Biochemist: The target is a LytTr DNA-binding domain protein from Acetatifactor.

Target sequence: MKITLQKVDGEEEEVIIRYREMTWEISDVVRLLSGGGRRLSGVKEDGEARYYFTPEEVYYFESVDGRIYAYLEKAVYRIRESLEDISEQYAELGIVRCSRTMAVNLYQVEWLKSQPGGRILASLRNGENIVISRRYAGELRRQLRRGGGV

Starting minibinder: MLSKEELKEALKKYKEMFKLKSKLFNFHDFGYLWLQLEMEELLEKGDGVSKEELEKLHEKVEKYFEKFKEEKPEEYEKLMKKFEEKNR

Computed backbone of the complex, before any changes:
Amino acid sequence: MKITLQKVDGEEEEVIIRYREMTWEISDVVRLLSGGGRRLSGVKEDGEARYYFTPEEVYYFESVDGRIYAYLEKAVYRIRESLEDISEQYAELGIVRCSRTMAVNLYQVEWLKSQPGGRILASLRNGENIVISRRYAGELRRQLRRGGGV
Amino acid sequence: MLSKEELKEALKKYKEMFKLKSKLFNFHDFGYLWLQLEMEELLEKGDGVSKEELEKLHEKVEKYFEKFKEEKPEEYEKLMKKFEEKNR
């Protein structure tokens, strides 16, 4: 693998990965670059303290009464970002919309199973189950094909 | 055409291997999630599954594990060892 470093002046910094096929090694590098240094922050339901965490630590995000919550292994935080912001910003980290009210971290999924009506059941590493609605199941399948079969 | 029971038996090994992989490792790809979905969709279809459809899935799964062994040999060995222990 050849590494080239180029100093730029006044230009926005970038990383370009040229590859023949998506390998797990390249995918790991992309994930590291996408998540490195990125933090989300939120508050506990009735708390003032702001906690910082990485998107990788989150199992899923949920909209409840117009507020967005991030569900981690041992904590739930209310965050400032919308589900749209989350899914757009962290797509490379495997965070995808699974319904109008939820986004799931695919790296936290142990198993997927088809359900009646075109839905998908996702069993997460923490023992929770998430239903992916029919509307979002087609896009999920397309993303999985691109991300896993390249 | 295959019966649902014949299909379950044919896919049992892969289903166990994928479940075990997901418990042993951080997810580094989505390929096995894609194959899980195809496998579960065939199982849901049941009695309408042709041998050709099963053969296509089999080839994809074998190609996936060949890639896994080539790219992640230590993890592959760990998976195979755990699979053998579970199925003694």

Structural biologist: All structures and binding effects here are computed, not measured, and could be mistaken.

Biochemist: I'm worried that N to H at binder position 26 and Q to E at 36 might wreck binding. Should I be?

Structural biologist: No, predicted binding stays about the same. Position 26 only grazes target R125 either way. Binder E36 still lies against target W111 but loses glutamine's hydrogen bonds to the backbone of E110 and L112, at little apparent net cost. We keep the starting design.

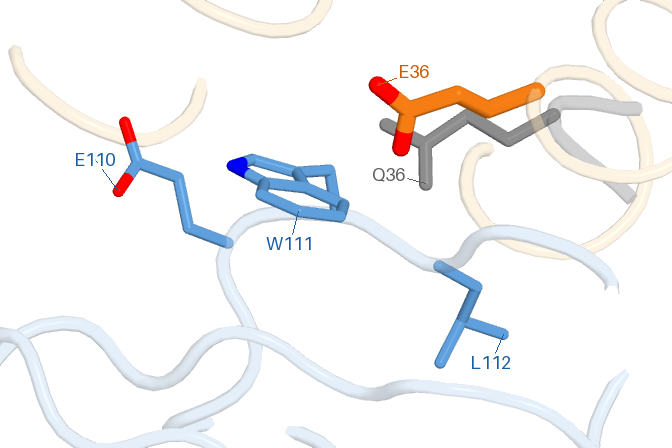
Q to E at position 36 beside target E110, W111 and L112, with the old side chain gray, the new orange and target residues blue. Only one of the repeated predictions is pictured each time, with dashes for its possible hydrogen bonds; only those that persist from model to model count as bonds in the text.

Biochemist: Could F to P at position 27 weaken the interaction?

Structural biologist: Unlikely; it is predicted to strengthen it, and this becomes the working design. Both residues barely reach target Y107, and two hydrogen bonds disappear elsewhere, so contacts don't explain the gain. Proline may stiffen this binder loop in a useful shape.

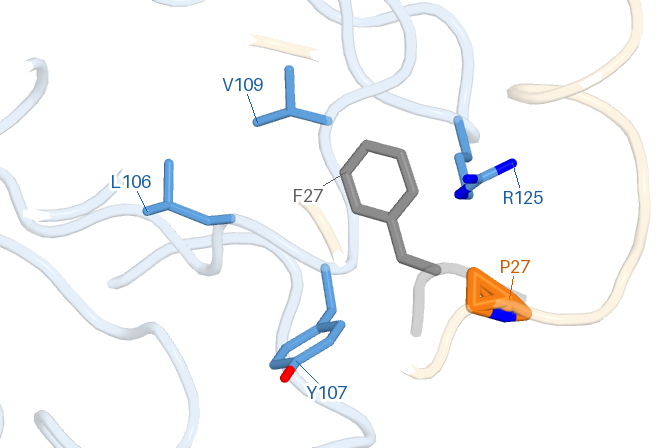
F to P at position 27 near target Y107 and R125.

Biochemist: Sort S to R at position 22, K to Y at 23 and K to W at 60: stronger, weaker or unchanged?

Structural biologist: Weaker in the prediction, so we drop it. Binder Y23 gains contact with target Y107, and W60 with R145 and V150. But lysine's salt bridge to target E110 goes, and R22 puts positive charge near target R125, whose hydrogen bond to position 22 is lost. The poorer charge pairing may outweigh the added packing.

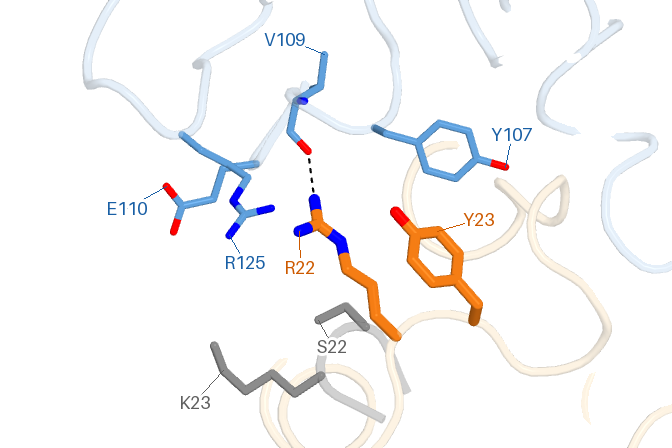
S to R at position 22 and K to Y at 23 near target E110 and R125, with the old binder laid onto the new pose.

Biochemist: Should I worry about E to K at position 40, E to L at 41 and E to F at 44?

Structural biologist: Yes, predicted binding is far worse, with no reliable pose. Binder E40 had hydrogen-bonded to target W111, and E41 to S114 while pairing with R141. Removing three acids from the second helix, facing target K113 and R141, probably spoils the charge match.

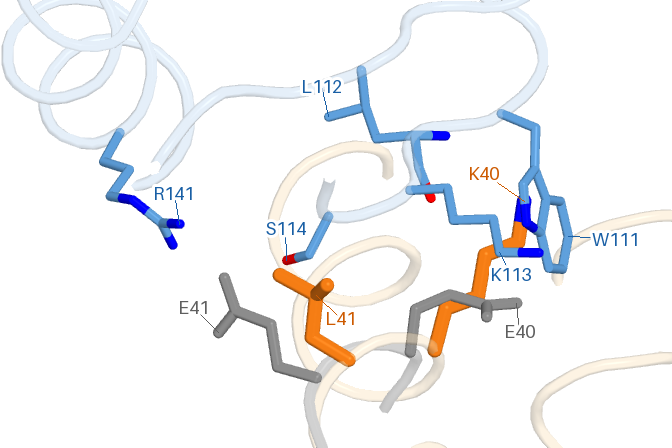
E to K at position 40 and E to L at 41 near target W111, K113 and R141, with the variant laid onto the earlier design's pose.

Biochemist: Could H to L at position 28 with Q to R at 36 weaken binding?

Structural biologist: Yes, greatly, by prediction. Position 28 makes little contact either way. Binder R36 loses the hydrogen bond to target L112's backbone, while binder K15, F18 and M39 leave target W111. Arginine may crowd that cluster, though its effect isn't isolated.

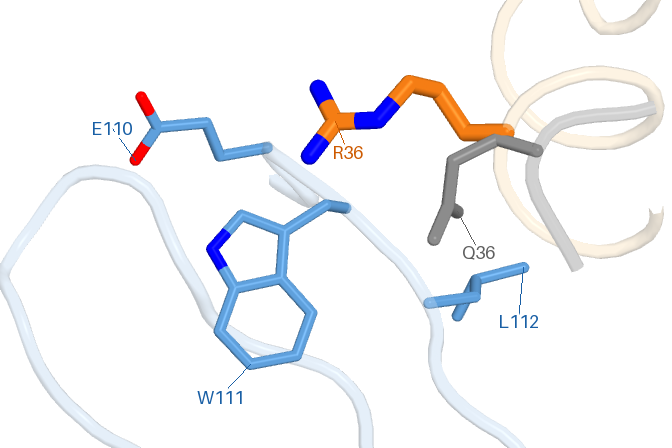
Q to R at position 36 beside target W111 and L112.

Biochemist: Which bin for F to L at position 30 with L to Y at 37?

Structural biologist: Stronger, as modelled, making it the working design. Binder L30 keeps phenylalanine's packing against target L106, Y107 and L144, losing only G94. Binder Y37 still covers target L112 and I120 and adds hydrogen bonds to S114 and R141, though binder E41 loses its salt bridge. Either substitution could be responsible.

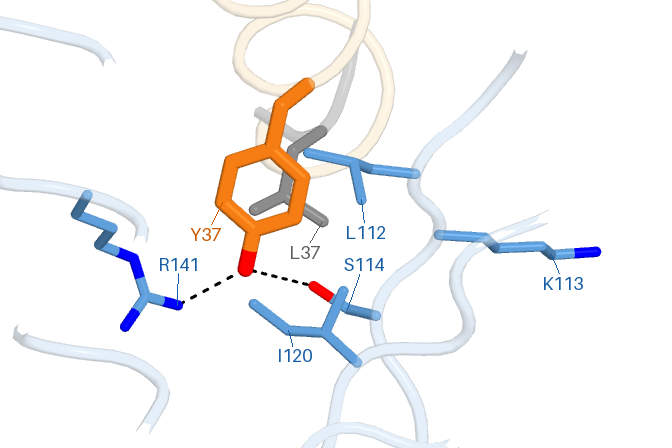
L to Y at position 37 among target L112, S114, I120 and R141.

Biochemist: Might E to Q at position 40 and K to A at 67 wreck binding?

Structural biologist: Yes, it is predicted to fall sharply. Binder Q40 loses glutamate's contacts with target W111 and K113. In the third helix, A67 loses lysine's hydrogen bond to target M22's backbone and most of its contact with W24. Both target tryptophans lose a partner, which may explain the drop.

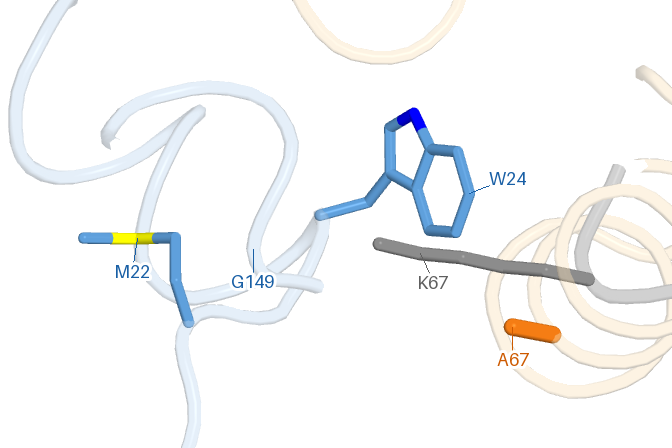
K to A at position 67 near target M22 and W24.

Biochemist: Could G to N at position 31 and W to F at 34 loosen the interaction?

Structural biologist: Yes, the model predicts weaker binding and a shifted pose. Binder W34 spanned target R141, L144 and R145, whereas the smaller phenylalanine reaches only L144. Position 31 hardly touches the target either way, so I suspect the lost ring surface, without proof.

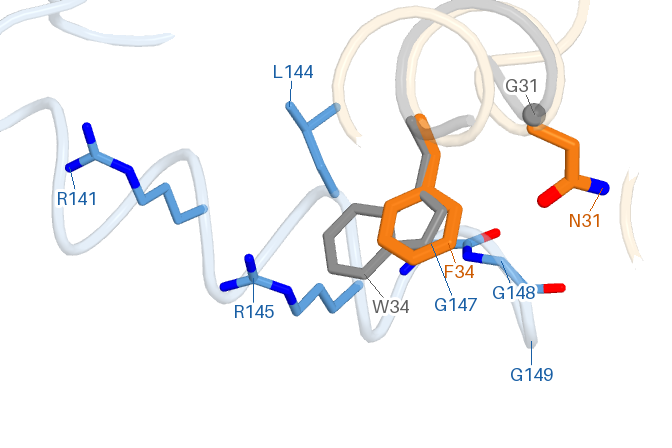
G to N at position 31 and W to F at 34 near target R141, L144, R145 and G147.

Biochemist: Stronger, weaker or unchanged for L to F at position 30 with E to D at 41?

Structural biologist: Much weaker, by prediction. Binder D41 keeps the hydrogen bond to target S114. Binder F30 picks up target G94 and G147 but leaves L144, and neighboring binder D29 loses target W24. The larger ring may displace the loop, though the shorter acid could contribute.

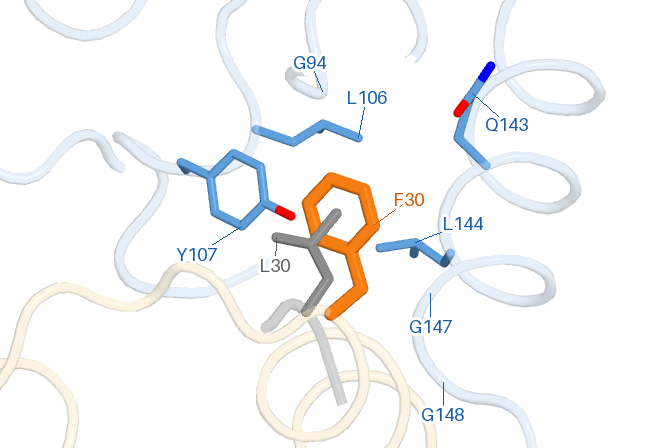
L to F at position 30 among target G94, L106, Y107 and L144.

Biochemist: Is P to F at position 27 cause for worry?

Structural biologist: Yes, binding is predicted to worsen. Proline now rests against target Y107, while phenylalanine finds no steady partner, and binder L30 loses target L144. This single reversal supports the idea that proline organizes the loop.

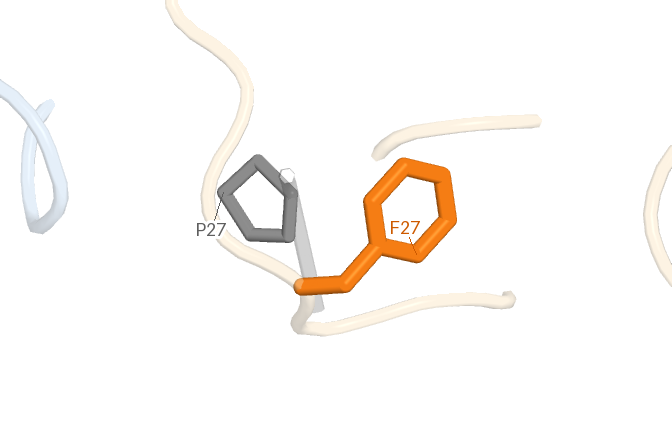
P to F at position 27, with the old binder laid onto the new pose and no target residue close enough to draw.

Biochemist: Could L to Q at position 30 weaken binding?

Structural biologist: Yes, the predicted loss is large. Leucine packed against target L106, Y107 and L144; glutamine only skims that patch. A polar amide probably suits this greasy surface poorly.

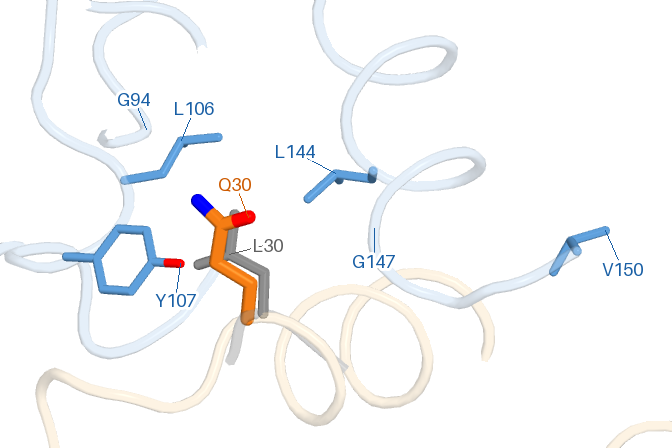
L to Q at position 30 near target L106, Y107 and L144.

Biochemist: Sort F to Q at position 25, L to I at 33 and E to F at 71.

Structural biologist: A far weaker binder, as computed. Binder L33 touched target V109, W111, L112 and L144; isoleucine, branching nearer the backbone, keeps only V109 and L112. Binder position 25 also loses its backbone hydrogen bond to target R125, and 71 its bond to W24's backbone. Any of these could matter.

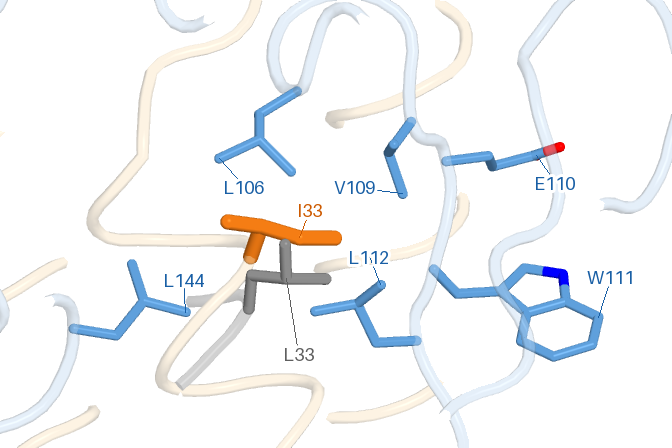
L to I at position 33 among target V109, W111, L112 and L144.

Biochemist: Should I fear L to F at position 33, K to H at 67 and E to Y at 71?

Structural biologist: Yes, predicted binding deteriorates badly, and no pose is trustworthy. Phenylalanine may overfill leucine's site, but the variant also replaces two residues that hydrogen-bonded to the target backbone around W24, so I can't assign blame.

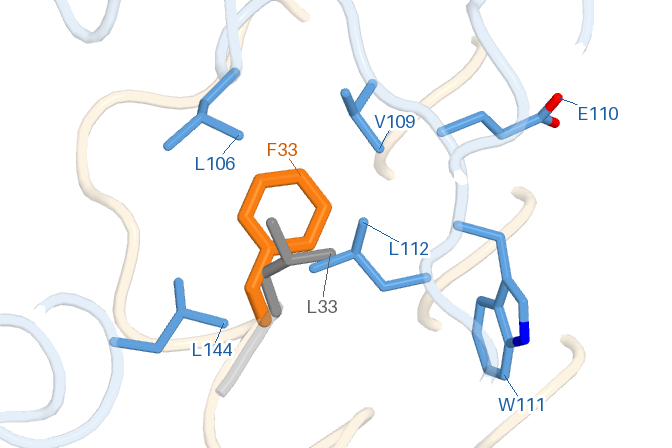
L to F at position 33 near target V109, W111, L112 and L144.

Biochemist: Could K to R at position 15 with L to A at 33 weaken things?

Structural biologist: Yes, severely, in the model. Binder A33 scarcely reaches target L112 and L144, probably leaving a hydrophobic gap. In the first helix, R15 also loses most of lysine's packing against target W111.

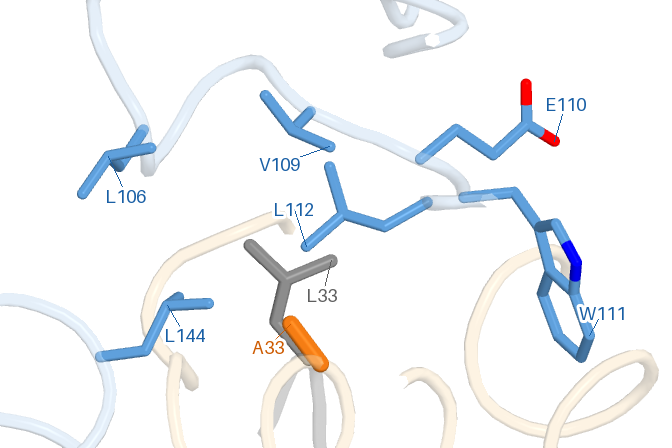
L to A at position 33 near target L112 and L144.

Biochemist: Which bin for Q to S at position 36, Y to L at 37 and F to Y at 68?

Structural biologist: Stronger by prediction, so it becomes the working design. Binder S36 keeps target W111 and the hydrogen bond to L112's backbone with less bulk. Binder L37 gives up tyrosine's hydrogen bonds but packs against target L112, K113 and I120, so those bonds seem dispensable. Binder Y68 contacts target W24 as phenylalanine did. The contacts don't single out a cause.

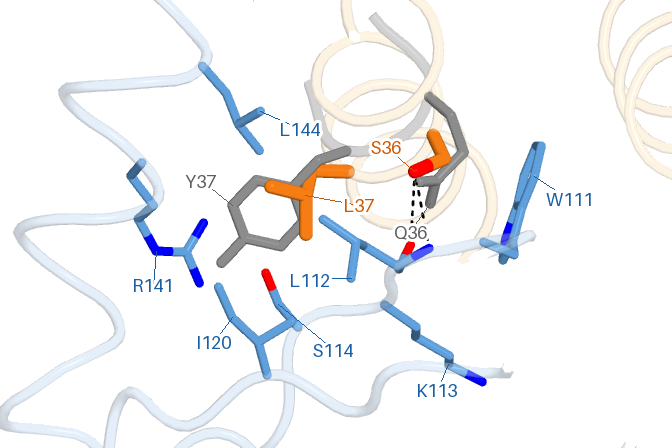
Q to S at position 36 and Y to L at 37 near target W111, L112, K113 and I120.

Biochemist: I'm uneasy about N to L at position 26, P to A at 27 and K to E at 72. Should I be?

Structural biologist: Yes, predicted binding is far worse. Binder L26 loses asparagine's hydrogen bond to target R125, and A27 loses a backbone bond to target R31 and packing against Y107. At binder position 72, a salt bridge with target D28 becomes a likely repulsion.

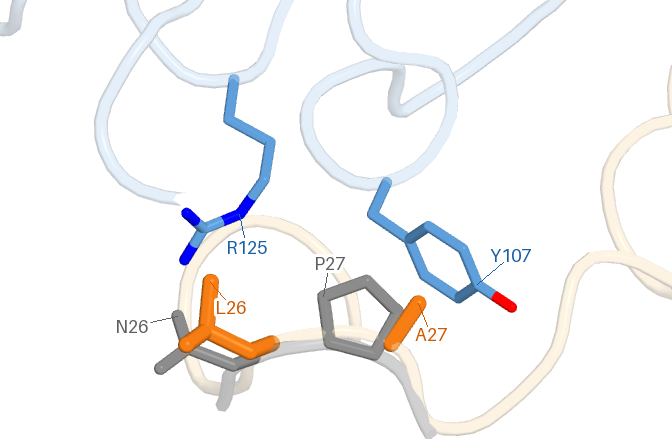
N to L at position 26 and P to A at 27 near target Y107 and R125.

Biochemist: Which design is best overall?

Structural biologist: The one carrying P27, L30, S36 and Y68, predicted to bind far better than the start, with a confidently modelled interface.

Its sequence: MLSKEELKEALKKYKEMFKLKSKLFNPHDLGYLWLSLEMEELLEKGDGVSKEELEKLHEKVEKYFEKYKEEKPEEYEKLMKKFEEKNR

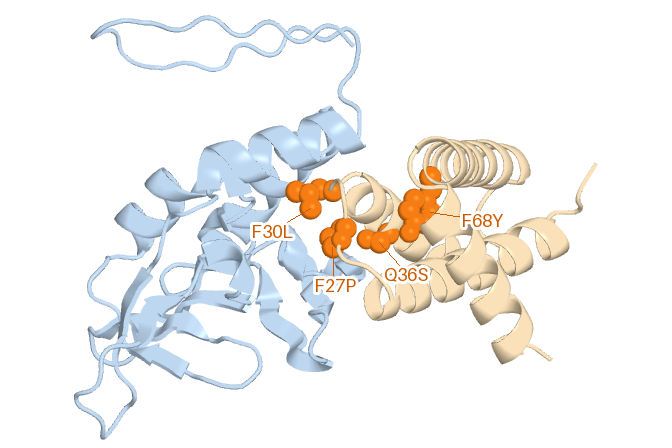
The final complex, with the target pale blue, the binder pale orange and side chains differing from the start as orange spheres.

Biochemist: What does this target want from a binder?

Structural biologist: The predictions favor a hydrophobic center, with binder leucines at 30, 33 and 37 covering the target surface from L106 to L112, plus I120 and L144. Beside them they favor a broad ring at 34 and proline at 27.

Both target tryptophans stay well covered: W111 by binder K15, F18, K19, M39, E40 and a small hydrogen-bonding residue at 36, and W24 by binder D29, K67, E71 and aromatics at 64 and 68. Favored charges are complementary, with binder acids at 40, 41 and 44 toward target K113 and R141, and lysine at 72 facing target D28.

The predictions argue most directly against glutamine at 30 and phenylalanine at 27. More tentatively, since these substitutions came in groups, they disfavor reshaping L33, shrinking W34, arginine at 36, and placing like charges beside target R125 or D28.